Scientist: The target is a bacterial DUF7661 domain-containing protein: MKLDVFGTRVEVTNRNGEWLVFYSGPDGKKRKAEDILIPNHILQNEVISYVGDLCHEWATPEKSEVKVVE

The starting binder is a nanobody, numbered sequentially along its chain: DVQLVESGGGLVQPGGSLRLSCAASGFTFSDYVMSWFRQAPGKEREFIGAIFSGTGRRYYADSEKGRFTISRDNSKNTLYLQMNSLRPEDTAVYYCAAQRQSRAGGSVAEYYWGQGTLVTVSS

Backbone model:
């Protein structure tokens, strides 16, 4: 799942019950988002909300939403 | 510097209630999402719930189903877990955890654990 989190591109995947989060650069390079840890028992339908809450300080008046991309 | 100290554990009968506390120091409490986990003997550590500062939103593991309520008091730097309708399978060491809410552009993870408080549910 690819997200636009207040203007920053983030990819969230689940592997064997573990949530993995990556920052995506404009050049296509990914790096593990060590500052975004999602507990394994967070439900799939709550992940977007959880990421938004964890990254709440990223929001600006111009970039105030968390959106699914692609 | 960082300390998370759980308290309020003990022996309780099935059907009983307990309220756990986690006293935090060494960091700005309102900047952190606070969580409870537990670990029963021979099992992996299990997420119970989390509560955010700012948004105030609460998240719970599906297995808890409204028996447990997480809350926080930022003026006292304290996290709480109210546990009702306790069952023998709730016997575990309960851990407080803190994660720094992320800053723009990403940062190094800041994640801290308490030492745990034992809850025993037995007749």
């Amino acid at each position: 799942m690819k997200l636009d989190v207040f203007g920053t591109r983030v990819e969230v995947t689940n592997r064997n019950g573990e949530w993995l989060v990556f920052y995506s650069g404009p050049d296509g390079k990914k790096r593990k988002a060590e500052d975004i840890l999602i507990p394994n028992h967070i439900l799939q339908n709550e992940v977007i909300s959880y990421v938004g809450d964890l990254c709440h300080e990223w929001a600006t008046p111009e970039k105030s939403e968390v959106k699914v991309v692609e | 510097d960082v300390q998370l100290v759980e308290s309020g554990g003990g022996l309780v009968q099935p059907g009983g209630s307990l309220r756990l506390s986690c006293a935090a120091s060494g960091f700005t409490f309102s900047d952190y999402v606070m969580s409870w986990f537990r670990q029963a003997p021979g099992k992996e550590r299990e997420f119970i719930g989390a509560i955010f500062s700012g948004t105030g939103r609460r998240y719970y593991a599906d297995s808890e189903k409204g028996r447990f309520t997480i809350s926080r008091d930022n003026s006292k730097n304290t996290l709480y877990l109210q546990m009702n309708s306790l069952r023998p399978e709730d016997t575990a060491v309960y851990y407080c955890a803190a994660q720094r809410q992320s800053r723009a552009g990403g940062s190094v993870a800041e994640y801290y654990w308490g030492q745990g408080t034992l809850v025993t549910v037995s007749s």

How does it sit?

Colleague: Every structure and outcome here is a computed prediction, untested by experiment. In CDR2, Phe52, Arg57 and Tyr59 meet the target helix carrying Ser49, Tyr50 and Asp53. CDR3 reaches target Asp35, Leu37, Leu54, Glu57 and Trp58, while the framework rests against the target loop from Pro39 to Leu43.

Scientist: With that as our working design, what's the verdict on p.Ser102Leu in CDR3?

Colleague: No real change in predicted binding. Leucine gives up serine's hydrogen bonds to target Asp35 and Trp58 but lies against both, plus Ile36 and Leu54. Packing may offset the lost bonds.

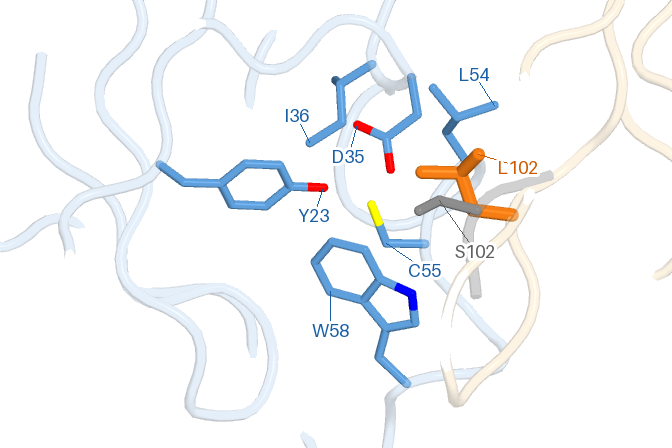
The swap p.Ser102Leu near target Asp35, Leu54 and Trp58, with the old side chain gray, the new orange and target residues blue. Throughout, dashed lines are the polar contacts of just the one model drawn; the description keeps to bonds found in a majority of the models.

Scientist: Does p.Phe52Leu in CDR2 make the binder stick better?

Colleague: No, predicted binding is worse. Leucine keeps phenylalanine's contacts with target Tyr50 and Asp53 but loses Leu54, suggesting that the broader ring spans this patch better.

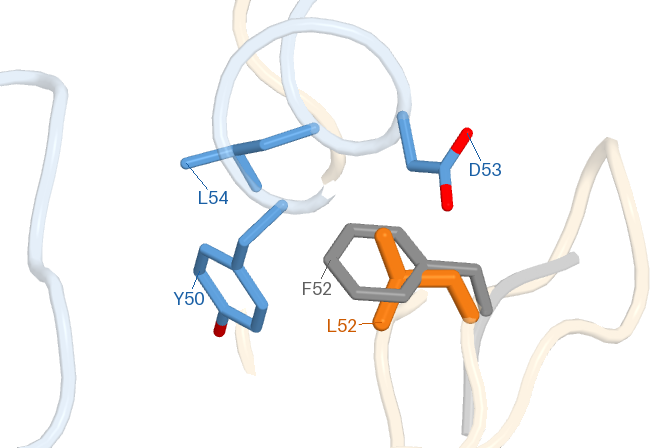
The swap p.Phe52Leu beside target Tyr50, Asp53 and Leu54.

Scientist: How does p.Tyr59Arg alter recognition?

Colleague: Modelled recognition worsens. Tyrosine lies against target Ile42, Glu46, Ser49 and Tyr50, and hydrogen-bonds to Ser49, Asp53 and the helix backbone. The variant cannot be placed reliably, but a flexible, charged chain probably substitutes poorly for that ring and hydroxyl.

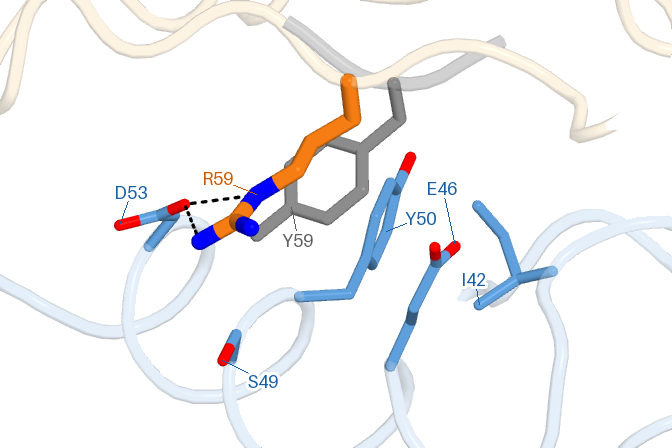
The swap p.Tyr59Arg with target Ile42, Ser49, Tyr50 and Asp53.

Scientist: Does p.Ala104Val in CDR3 enhance affinity over the working design?

Colleague: No, predicted affinity is comparable. Both side chains rest on target Trp58, and the extra bulk finds no new partner.

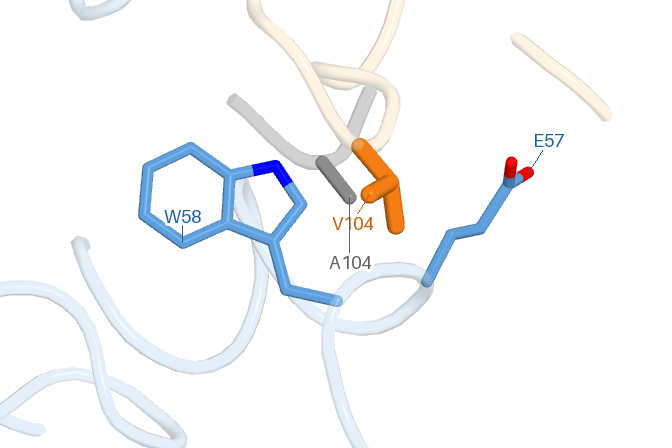
The swap p.Ala104Val near target Glu57 and Trp58.

Scientist: What happens to affinity with p.Arg57Gly?

Colleague: It is expected to hold steady. Arginine's salt bridge to target Asp53 and hydrogen bond to Ser49 disappear, so they seem to bring little net benefit.

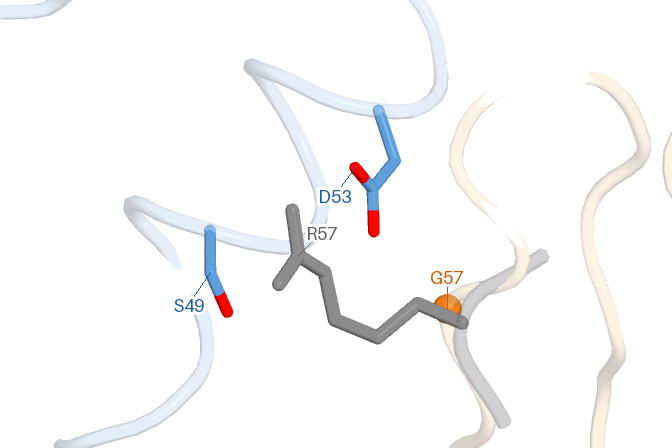
The swap p.Arg57Gly beside target Ser49 and Asp53.

Scientist: What's the verdict on p.Gln99Thr in CDR3?

Colleague: Indifferent, with similar computed binding. Glutamine touches target Leu37 and Leu54 and bonds to the Leu37 backbone, whereas the shorter threonine only grazes Leu37. New contacts elsewhere, including a salt bridge from binder Arg103 to target Glu57, may compensate.

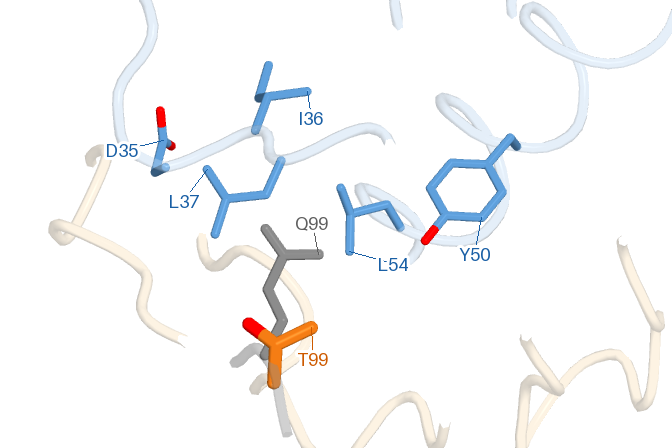
The swap p.Gln99Thr near target Asp35, Leu37 and Leu54.

Scientist: Do p.Tyr59Val, p.Arg100Lys and p.Ser107His together help it stick?

Colleague: No, they worsen predicted binding. This step alters tyrosine's helix contacts and two CDR3 residues, one pairing with target Glu57, the other bonding through its backbone to target Asp35. No dependable pose emerges, and no single swap can be blamed.

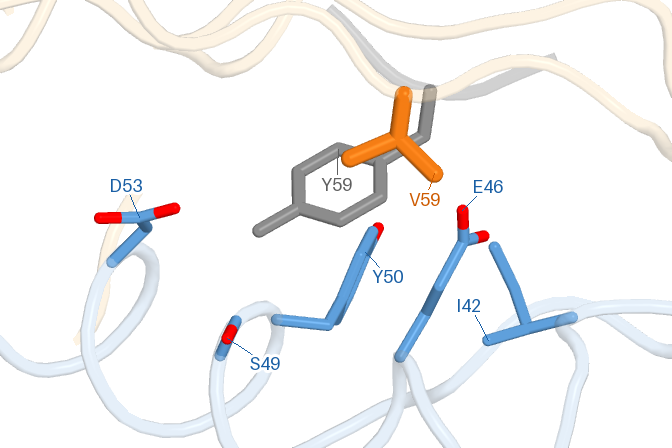
The swap p.Tyr59Val with target Ile42, Ser49, Tyr50 and Asp53.

Scientist: How does p.Tyr111Glu in CDR3 affect recognition?

Colleague: Predicted recognition is unchanged. Tyrosine leans on target Leu37 and glutamate hardly reaches it, so that hydrophobic contact appears dispensable.

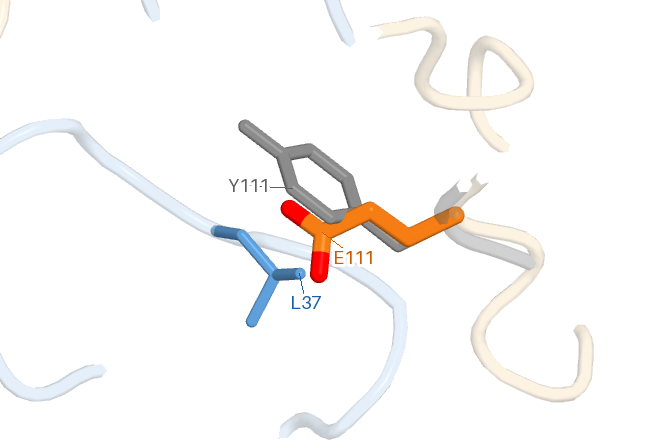
The swap p.Tyr111Glu beside target Leu37.

Scientist: Does p.Phe52Tyr enhance affinity?

Colleague: No, computed affinity is diminished. The ring keeps target Asp53 but loses Tyr50 and Leu54. The added hydroxyl may fit this largely nonpolar patch poorly. Like leucine here, tyrosine fails to hold the Leu54 contact.

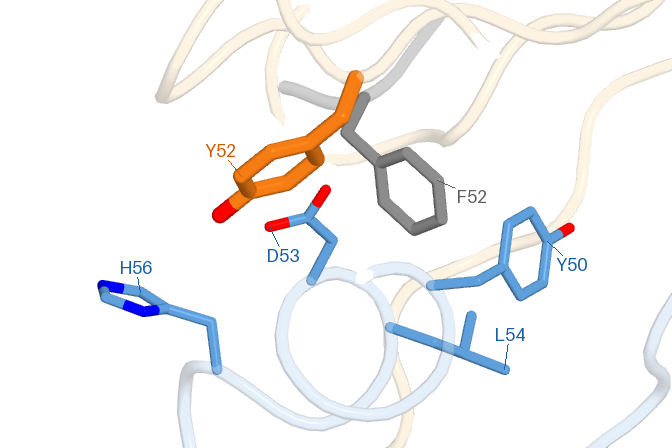
The swap p.Phe52Tyr among target Tyr50, Asp53 and Leu54.

Scientist: What does p.Asp31Trp in CDR1 do to affinity?

Colleague: Predicted affinity holds steady. The swap removes a negative charge near target Glu57, but tryptophan finds no lasting contact. Any repulsion there is probably mild.

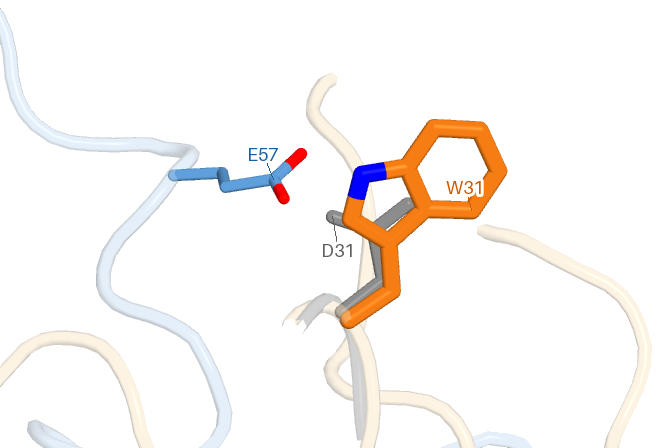
The swap p.Asp31Trp with target Glu57.

Scientist: What's the verdict on combining p.Arg57Ser, p.Arg100Met and p.Arg103Gly?

Colleague: Unfavorable, with weaker predicted binding. Salt bridges to target Asp53 and Glu57 go, as does a backbone bond to Trp58, although serine hydrogen-bonds to Asp53. Shedding so much positive charge beside an acidic surface may be costly, but the swaps' effects cannot be separated.

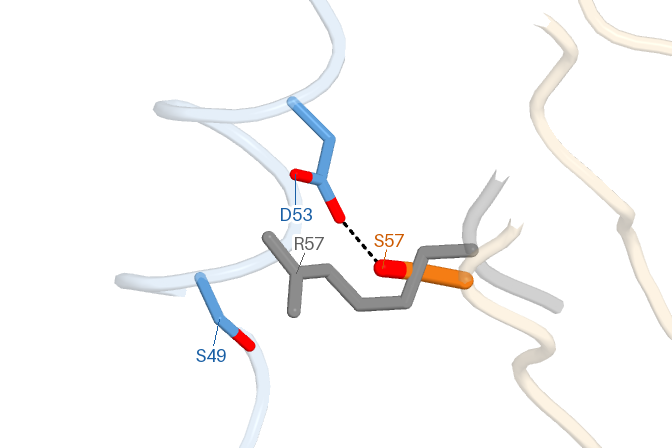
The swap p.Arg57Ser beside target Ser49 and Asp53.

Scientist: Does p.Gln101Val in CDR3 make it stick better?

Colleague: Yes, predicted binding improves. Glutamine only brushes target Asp53 and Leu54, while valine settles against Leu54, His56 and Glu57. A compact, nonpolar side chain seems to suit this stretch of helix. This is the first swap carried into the working design.

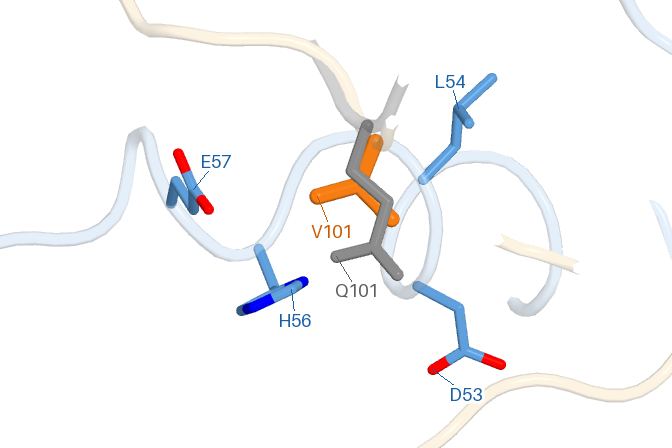
The swap p.Gln101Val near target Leu54, His56 and Glu57.

Scientist: How do p.Val101Met, p.Arg103Asn and p.Ala104Tyr together alter recognition?

Colleague: Modelled recognition worsens. Tyrosine adds target Thr8 and Tyr23 to alanine's Trp58 contact, but methionine loses target Leu54 and His56, and asparagine lacks the backbone bond to Trp58. The losses may outweigh the gain. Binder Val101 stays.

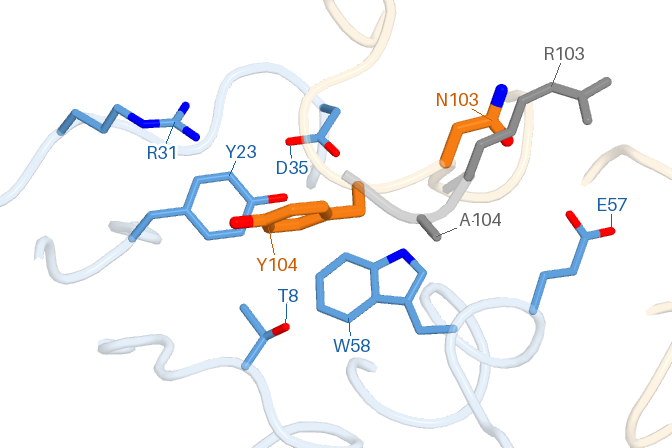
The swaps p.Ala104Tyr and p.Arg103Asn near target Thr8, Tyr23 and Trp58.

Scientist: Does p.Ala50Phe in CDR2 enhance affinity?

Colleague: No, predicted affinity is greatly diminished. The binder's alanine just skims target Tyr50, and the variant has no trustworthy placement. A large ring may simply have no room there.

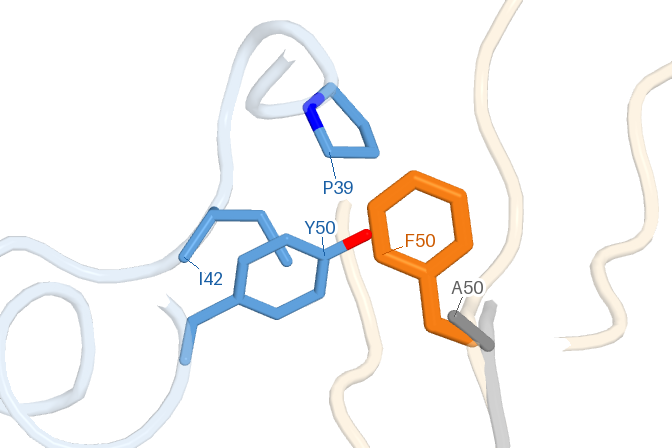
The p.Ala50Phe variant laid onto the earlier design's pose, with target Pro39, Ile42 and Tyr50.

Scientist: What happens to affinity with p.Phe52Asn, p.Tyr59Asn and p.Ser102Gly?

Colleague: Computed affinity falls sharply. Both rings facing the target helix go, along with the serine side chain beside target Asp35 and Trp58. Lost aromatic packing is a plausible cause, but the pose is uncertain and this step isolates nothing.

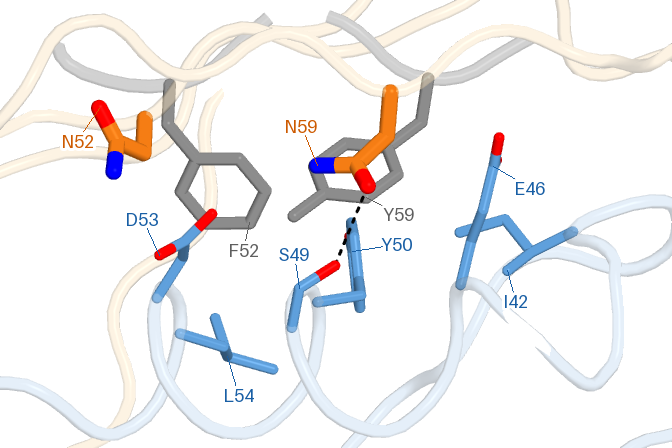
The swaps p.Tyr59Asn and p.Phe52Asn with target Ser49, Tyr50, Asp53 and Leu54.

Scientist: What's the verdict on p.Arg103Trp?

Colleague: Unfavorable, as binding is predicted to weaken. Arginine's backbone bonds to target Trp58, whereas tryptophan makes only glancing contacts. Binder Ser102 also loses its hydrogen bond to that residue, and Ala104 its packing, suggesting that the loop shifts.

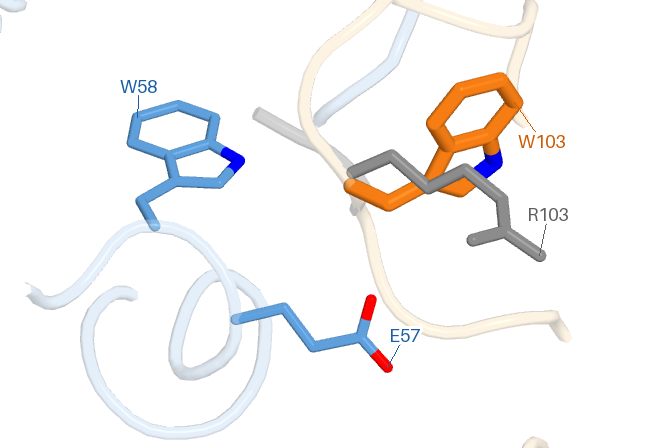
The swap p.Arg103Trp near target Glu57 and Trp58.

Scientist: Does p.Ala109Tyr in CDR3 help it stick?

Colleague: Yes, modelled binding improves. Alanine's backbone bond to target Glu34 and contact with Leu37 give way to tyrosine lying against Asp35. Binder Val101 also gains contacts with target Asp35 and Trp58, so the benefit may come from the loop resettling. The working design now carries Val101 and Tyr109.

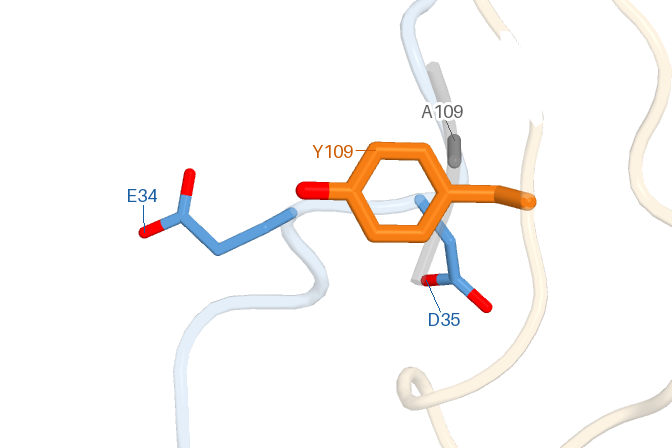
The swap p.Ala109Tyr near target Glu34 and Asp35, with the old binder laid onto the new pose.

Scientist: How does p.Ser102Pro alter recognition?

Colleague: Predicted recognition worsens. In this working design serine scarcely meets the target, while proline presses against target Asp35, Leu54 and Trp58. Those contacts don't explain the decline, though binder Asp62 losing target His41, and binder Gln99 its bond to target Asp35, might.

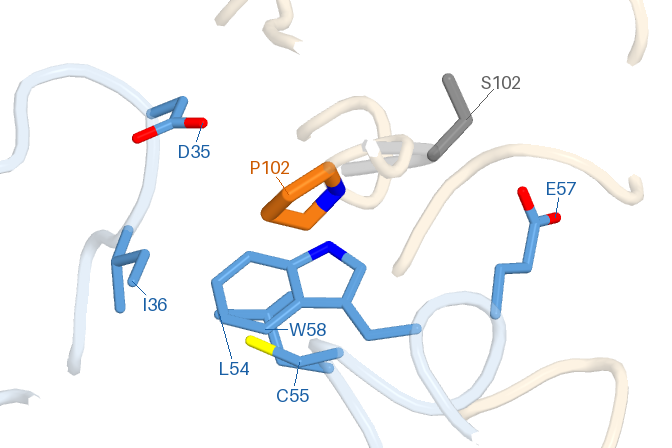
The swap p.Ser102Pro among target Asp35, Leu54 and Trp58.

Scientist: Do p.Ser102Pro, p.Gly105Pro and p.Tyr109Leu together enhance affinity?

Colleague: Yes, predicted affinity is enhanced, and all three are kept. Binder Pro102 lies against target Leu54 and Trp58. Pro105 trades glycine's backbone bonds to target Tyr23 and Arg31 for packing against Thr8, Tyr23 and Trp58. Leu109 meets target Leu37 instead of Asp35. The prolines may stiffen CDR3 in a fitting shape, but no swap earns the credit alone, and Pro102 by itself fares worse.

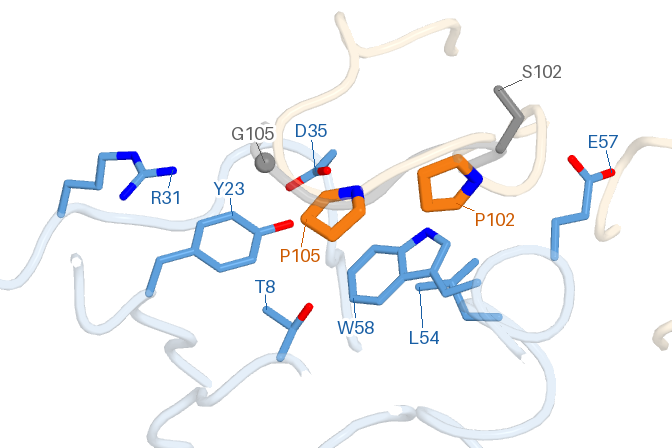
The swaps p.Gly105Pro and p.Ser102Pro near target Thr8, Tyr23, Leu54 and Trp58.

Scientist: Which design is best overall?

Colleague: That one, carrying p.Gln101Val, p.Ser102Pro, p.Gly105Pro and p.Ala109Leu relative to the start. Its predicted binding is far better than the starting design's, and its interface is confidently modelled. Its sequence is: DVQLVESGGGLVQPGGSLRLSCAASGFTFSDYVMSWFRQAPGKEREFIGAIFSGTGRRYYADSEKGRFTISRDNSKNTLYLQMNSLRPEDTAVYYCAAQRVPRAPGSVLEYYWGQGTLVTVSS

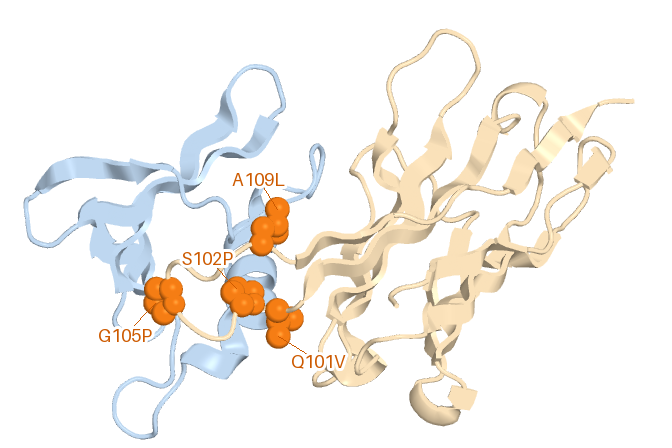
The whole final complex, target pale blue and binder pale orange, with side chains that differ from the start as orange spheres.

Scientist: So what does this target want from a binder?

Colleague: The predictions favor aromatic CDR2 anchors on the target helix: Phe52 for nonpolar packing, and Tyr59 for packing plus hydrogen bonds. In CDR3 they favor compact, nonpolar Val101 against target Leu54, and the combination of Pro102, Pro105 and Leu109 covering target Trp58, Tyr23 and Leu37. Binder positions 31, 57, 99, 104 and 111 tolerate the single swaps tried. The predictions argue against replacing either anchor, putting a bulky ring at binder position 50 or 103, or removing several arginines at once near target Asp53 and Glu57. They also suggest judging loop swaps in combination, since a swap that is unfavorable alone can belong to a better design.